An arginine sits on a helix of the target, a rhodanese domain-containing protein from a viral metagenome, beside a short cysteine-asparagine-serine loop. Around it lie a polar surface rich in threonine and glutamine and a hydrophobic stretch near the N-terminus. The binder is an 88-residue minibinder that faces this site mainly with its first and third helices. All structures and binding effects here are computed, and none was measured.

Target sequence: MKSSLRNYLPFLLVSTFIFIAFYYLYDYAVNSPYKINPNVAKKMIQNKEFDLILDVRTDLELQTLGYYPGSVHIQSADLKNQMHRKFPNKNINILAYCNSGQRARKATEILHELGYKNALYIATPYTTIM

Starting binder: GKKKLMKEFKKLLFKYAAGDASAELFIKMSIVASQILEEIEKEVEEYDSDDEEEKESFLEHAQEEVDMVMDVMFLAAKRFMKHLAKNA

In silico complex, binder last:
Amino acid sequence: MKSSLRNYLPFLLVSTFIFIAFYYLYDYAVNSPYKINPNVAKKMIQNKEFDLILDVRTDLELQTLGYYPGSVHIQSADLKNQMHRKFPNKNINILAYCNSGQRARKATEILHELGYKNALYIATPYTTIM
Amino acid sequence: GKKKLMKEFKKLLFKYAAGDASAELFIKMSIVASQILEEIEKEVEEYDSDDEEEKESFLEHAQEEVDMVMDVMFLAAKRFMKHLAKNA
């Protein structure tokens, strides 16, 4: 088993490098006017400027990686089905997060389409705003 | 199938969350992640529905799973590259 893994190591490392490069290029391309700096978001949290901190990750991620204390969990795919029922006041100030920001940007765009016009996101893990 | 692969991925992610930065963990995560992405591709290719809303919901959920796997592997790759630089 270990010798078999050693034979695959060069291919996995190359694949990892391509994966990282692709993901960085993708992340750069998804910039948005709703993206805020995590230090700014942290200061806004300290000043109680957010009504909702929204975790748009999957159950698997929450169960393994932890989450921001007091955050509400709604996966990006569930926003259209759940937001109106759970948060009928559309004027609330929302901060969305995932890990790298790609899902959080998509979620924030959906939130604006649904009428939550005060939705912002960070492009870093939740640990940056703790 | 995909459910078993997700269970295995979850076990590896617990080890990641505990601070394991070894190449062995990263390689295992990469292999399982690749297998999950292959299963998602098969599910999308095999999906058949006359209901456009149901089809859109299925594809959106499949895309969310792809995005999750890629995002988690981005975290793991960053840690592994940092580990390599430190120990090179």

Each variant is built on, and compared with, the working design, meaning the best one so far.

## Variant 1: A17L/E60S

Binder A17, on helix 1, grazes target T64 and L65, while binder E60, on helix 3, grazes target A77. If the binder takes on A17L/E60S, its engagement with the target will likely be severely impaired. The leucine presses against target T64, the serine remains peripheral, and the binder shifts. The larger residue at 17 may not fit, though the lost charge at 60 could also matter.

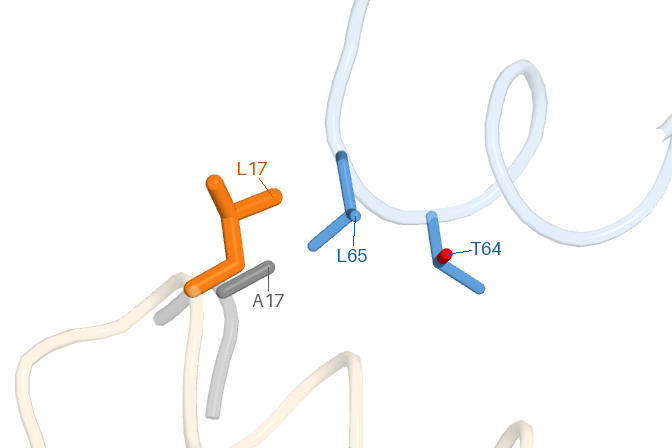
A17L near target T64 and L65, with the old side chain in gray, the new one in orange and target residues in blue. Dashes in these pictures mark polar contacts in a single prediction; the text goes by what most predictions agree on, which may be fewer bonds.

## Variant 2: M70F/D71N

On helix 3, binder M70 rests against target F22. Binder D71 hydrogen-bonds to target N99 and S100, including their backbone, and forms a salt bridge with target R103, despite lying near the like-charged target E61. Predicted binding, given M70F/D71N, drops sharply. The phenylalanine finds no stable partner. The asparagine still hydrogen-bonds to N99, S100 and R103, but loses the backbone bonds and the salt bridge. A carboxylate, which accepts hydrogen bonds on both oxygens, probably suits this spot better, although M70F may share the blame.

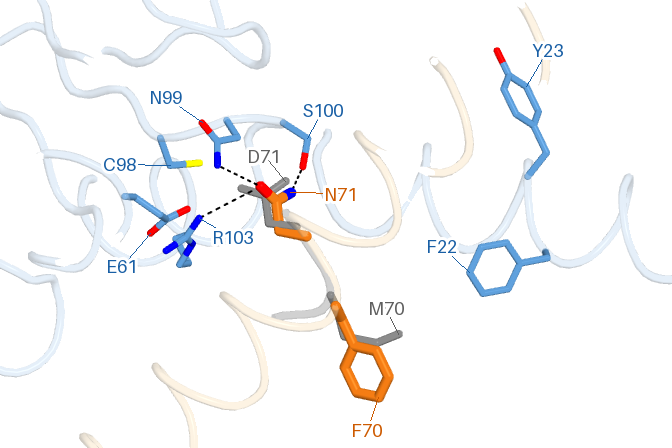
M70F/D71N with target F22, N99, S100 and R103.

## Variant 3: D71F/V72H

Binder D71 holds the target's loop and R103, and the neighbouring binder V72 lies against target E61. Introduced into the working design, D71F/V72H produces a large loss in predicted binding. The model cannot place the binder reliably, so the new contacts are unknown. A phenyl ring can replace none of the aspartate's polar bonds, and the histidine may add crowding.

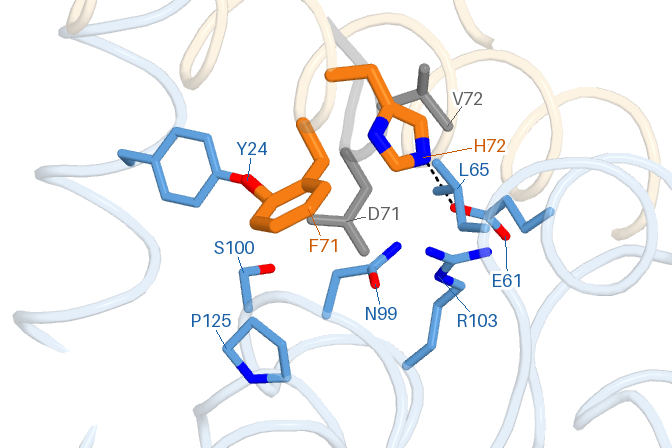
D71F/V72H with target E61, N99, S100 and R103.

## Variant 4: I27T/E60D

Binder I27, on helix 2, touches target L12 in the hydrophobic stretch, and binder E60 skims target A77. The binder bearing I27T/E60D is predicted to engage the target more tightly than the working design does, and both mutations are carried forward. The threonine only brushes target P10 and L13, and the aspartate still skims A77. The binder shifts, and its E64 gains a hydrogen bond to the backbone of target A77. That reseating may be the benefit, since neither new side chain explains it directly.

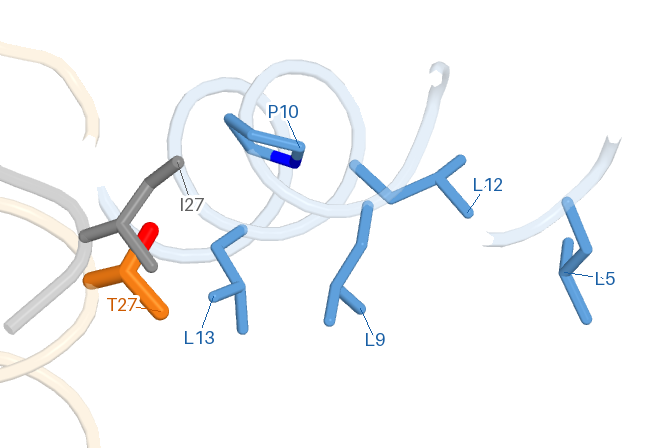
I27T with target P10, L12 and L13.

## Variant 5: F14L/E64D

Binder F14 covers target Q63 and T64. Binder E64 touches target T58 and hydrogen-bonds to target Q75 and the backbone of S76 and A77. If the binder takes on F14L/E64D, its engagement will likely be enhanced, so this becomes the working design. The leucine keeps only the T64 contact. The aspartate retains the bonds to Q75 and the A77 backbone while nestling against S76, and binder D60 now settles against target A77. A shorter acid may let helix 3 sit more snugly, but its effect cannot be separated from that of F14L.

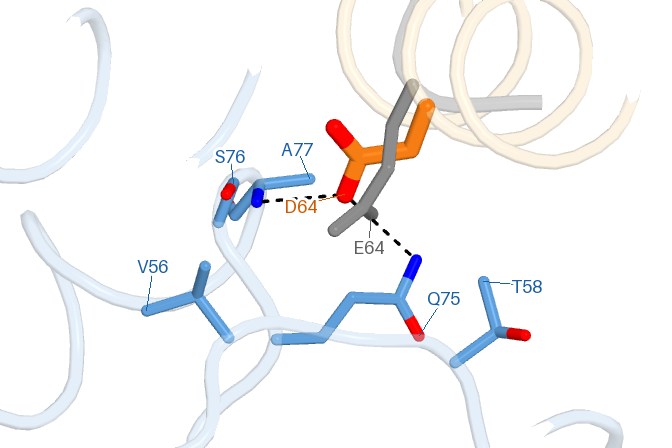
E64D with target Q75, S76 and A77.

## Variant 6: L13K/F26Y

Binder L13 lies across target T64 and L65, whereas binder F26, on helix 2, has no lasting contact. Computed binding, given L13K/F26Y, falls steeply, and no dependable arrangement of the complex emerges. Placing a charged lysine against a threonine methyl and a leucine is the more plausible cause, since burying a charge strips it of water.

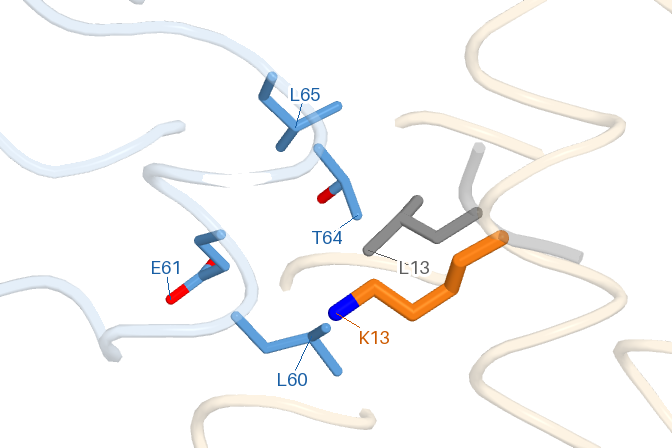
L13K with target L60, T64 and L65.

## Variant 7: T27S/A77G

Neither binder T27 nor binder A77 touches the target consistently in the working design. Introducing T27S/A77G produces no net change in predicted binding, and the mutations are not kept. The smaller residues also stay clear of the target, which probably explains the tolerance.

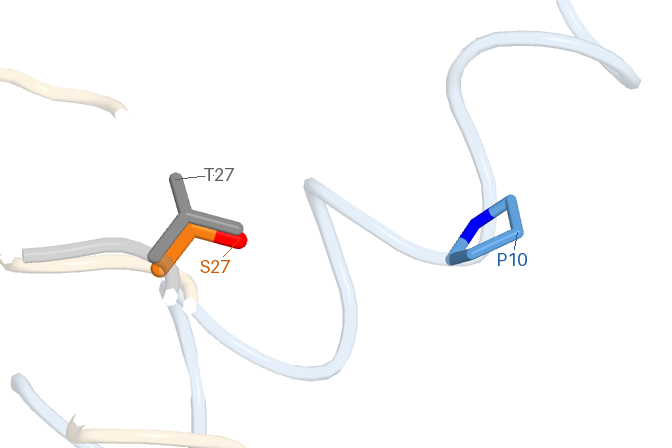
T27S near target P10.

## Variant 8: Y16L/H61V

Binder Y16 leans on target L65. Binder H61 touches target A77 and hydrogen-bonds to target D78. The binder bearing Y16L/H61V is expected to engage the target less tightly than the working design does. Neither replacement holds a contact, and binder L75 moves from target N99 to target L65. Both new side chains may be too short, and valine cannot supply the hydrogen bond.

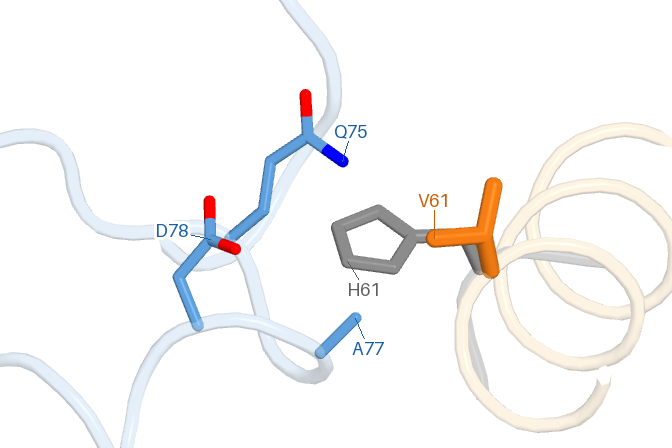
H61V with target Q75, A77 and D78.

## Variant 9: F74L/L75K

Binder F74 sits against target F22 and S100, and binder L75 against target N99. If the binder takes on F74L/L75K, its engagement will likely be greatly weakened. The leucine at 74 meets target A21 instead, the lysine merely brushes target N99, S100 and P125, and binder V72 loses target E61. Losing the nonpolar cover over N99 could loosen this part of helix 3.

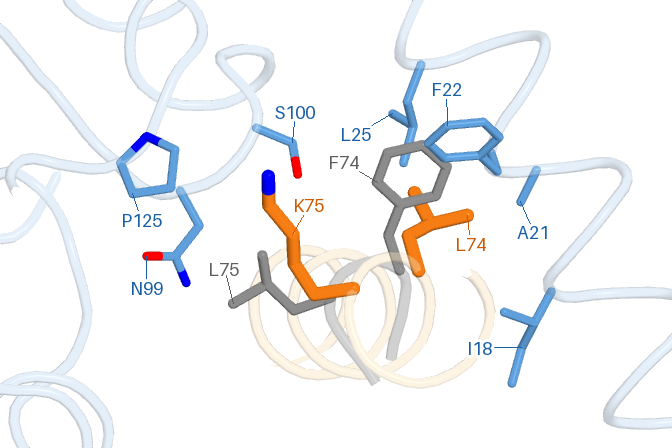
F74L/L75K with target A21, F22, N99, S100 and P125.

## Variant 10: A17R/D64P

Binder A17 lightly touches target T64 and L65, while binder D64 bonds to target Q75 and the A77 backbone. Modelled binding, given A17R/D64P, drops heavily. The arginine lies against T64 and L65, the proline makes only glancing contact, and the binder shifts, pulling its D60 and H61 off target A77. Proline removes the hydrogen bonds and may distort helix 3. This is also the second enlargement of position 17 to accompany a shift and a large predicted loss, so crowding may contribute.

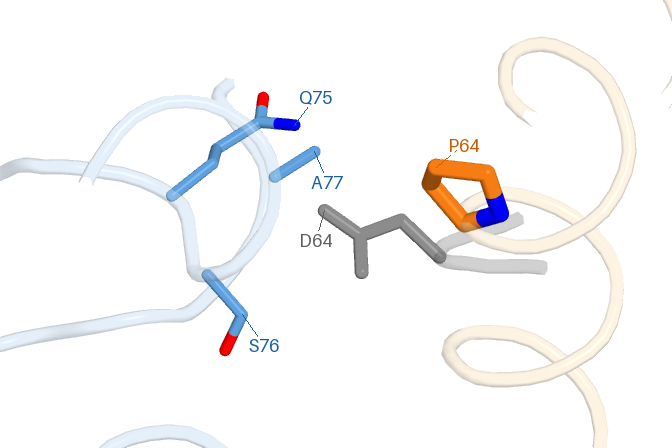
D64P with target Q75, S76 and A77.

## Variant 11: L14S/F26Y

Binder L14 touches target T64, and binder F26 has no regular partner. Introduced into the working design, L14S/F26Y leaves predicted binding about where it was and is not adopted. The serine nearly loses T64, while the tyrosine reaches target S15 and binder A77 meets target F19. Either these changes offset each other or both positions matter little. The tolerance of F26Y here points to L13K as the likely problem in variant 6.

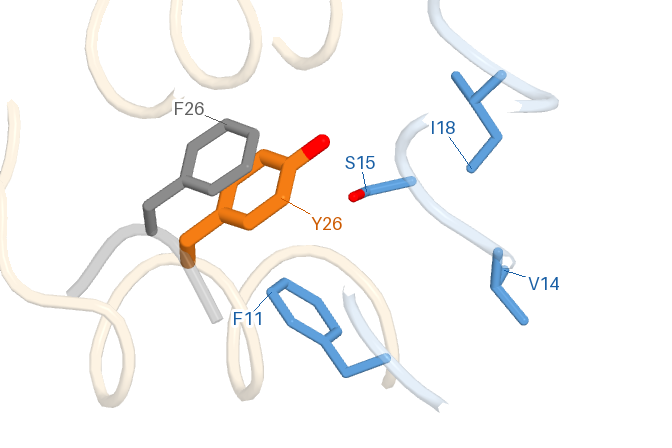
F26Y with target F11, V14, S15 and I18.

## Variant 12: L13V/M73D

Binder L13 spans target T64 and L65, and binder M73, on helix 3, makes no persistent contact. The binder bearing L13V/M73D is predicted to engage the target about as tightly as the working design, which stays in place. Valine keeps both contacts, and the aspartate makes none. A smaller aliphatic residue seems sufficient at position 13.

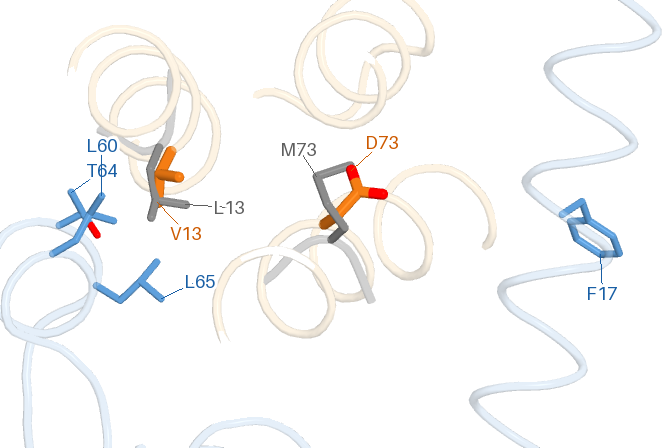
L13V/M73D with target F17, T64 and L65.

## Variant 13: L13S/M68H

Binder L13 covers target T64 and L65, and binder M68 lies along target T58 and E61. If the binder takes on L13S/M68H, its engagement will likely be badly impaired. The serine loses L65. The histidine hydrogen-bonds to T58 and adds target L60, but the binder shifts and its D71 loses hydrogen bonds to target N99 and the S100 backbone. The new contacts, including some near target P10, apparently cannot repay that disruption, which either mutation might cause.

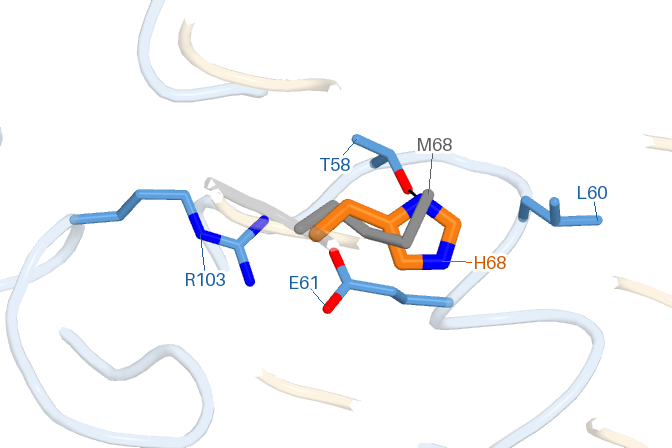
M68H with target T58, L60, E61 and R103.

## Variant 14: L13H/Y16M

Binder L13 and Y16 both contact target L65, with L13 also on target T64. Predicted binding, given L13H/Y16M, falls a long way, and the binder's placement becomes uncertain. Histidine is the third polar residue at 13 to accompany a large predicted loss, which suggests a need for aliphatic contact. Removing the tyrosine ring may compound the damage.

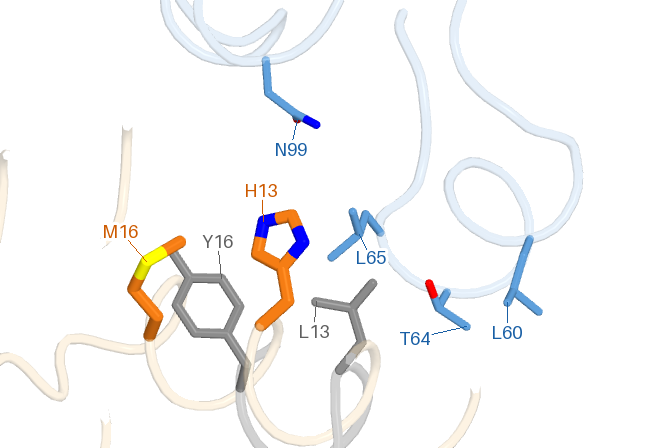
L13H/Y16M with target T64 and L65.

## Variant 15: L14T/M68T

Binder L14 rests on target T64, and binder M68 on target T58 and E61. Introduced into the working design, L14T/M68T produces a loss in computed binding. The threonine at 14 hardly reaches T64. The one at 68 keeps both partners and adds a hydrogen bond to target R103, so the contacts offer no clear explanation. Since serine was tolerated at 14, M68T is the likelier cause, perhaps because a short, branched residue fills the space less well and favors a helix less.

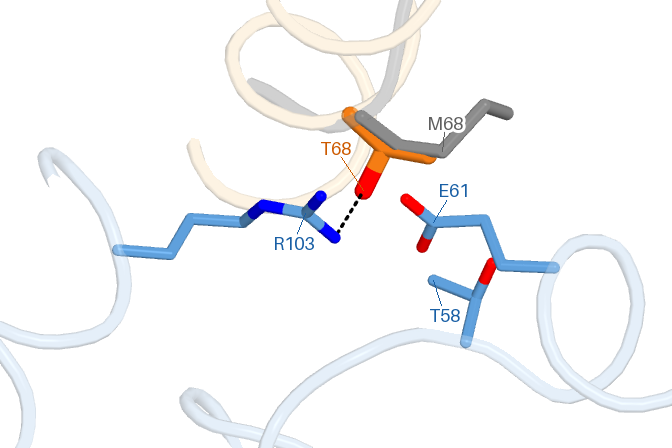
M68T with target T58, E61 and R103.

## Variant 16: S57E/F80Y

On helix 3, binder S57 has no stable contact and binder F80 just grazes target F11. The binder bearing S57E/F80Y is expected to engage the target about as tightly as the working design, and does not replace it. The glutamate brushes target N81, and the tyrosine settles against target P10 and V14. Such peripheral contacts appear to add little.

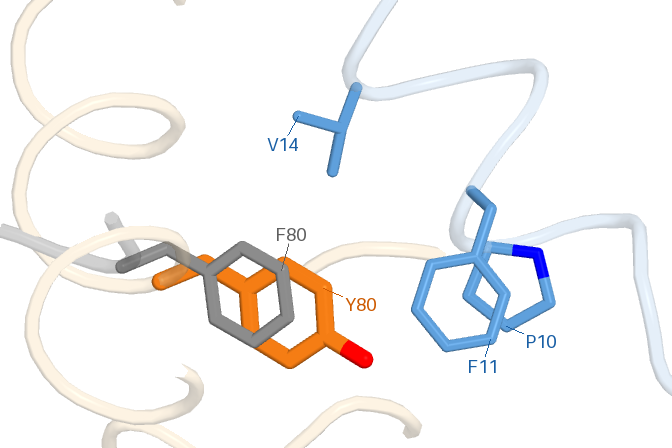
F80Y with target P10, F11 and V14.

## Variant 17: F74T/F80L

Binder F74 contacts target F22 and S100, while binder F80 skims target F11. If the binder takes on F74T/F80L, its engagement will likely be preserved, and the working design is unchanged. Neither new residue keeps a contact, so both aromatic rings look dispensable. This makes L75K the stronger suspect in variant 9, although it was never tried alone.

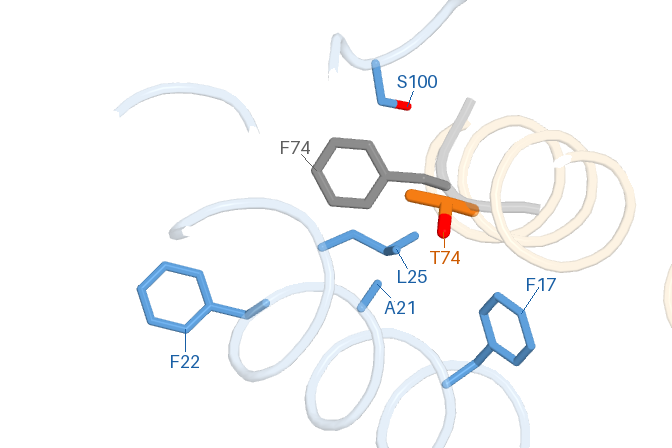
F74T with target A21, F22 and S100.

## The resulting design

The best design overall is variant 5, which carries F14L/I27T/E60D/E64D. It is predicted to bind better than the starting binder, and its interface is modelled with confidence.

Final binder: GKKKLMKEFKKLLLKYAAGDASAELFTKMSIVASQILEEIEKEVEEYDSDDEEEKESFLDHAQDEVDMVMDVMFLAAKRFMKHLAKNA

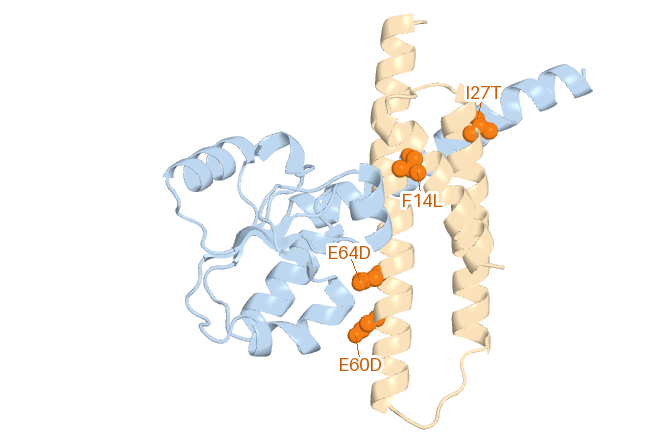
The final complex, with the target in pale blue, the binder in pale orange and the side chains that differ from the start as orange spheres.

## What the target wants

Because every variant pairs two mutations, these preferences are inferences. On binder helix 3, the predictions favor aspartate at 71, facing target N99, S100 and R103, and a short acid at 64, facing target Q75 and the A77 backbone. They favor keeping binder H61 near target D78, M68 against target T58 and E61, and L75 over target N99. Binder D67 and E56 form salt bridges with target K106 and K80, and binder K10 hydrogen-bonds to target Q63, but none of the three was varied.

On binder helix 1, the predictions favor leucine or valine at 13 against target T64 and L65, tyrosine at 16 and a small residue at 17. Binder positions 14, 26, 57, 73, 74, 77 and 80 tolerate the changes described, and extra contact with the target's hydrophobic stretch brings no predicted gain. The changes to avoid are polar residues at binder position 13, bulk at 17, proline at 64, lysine at 75, and anything that removes or displaces the carboxylate at 71.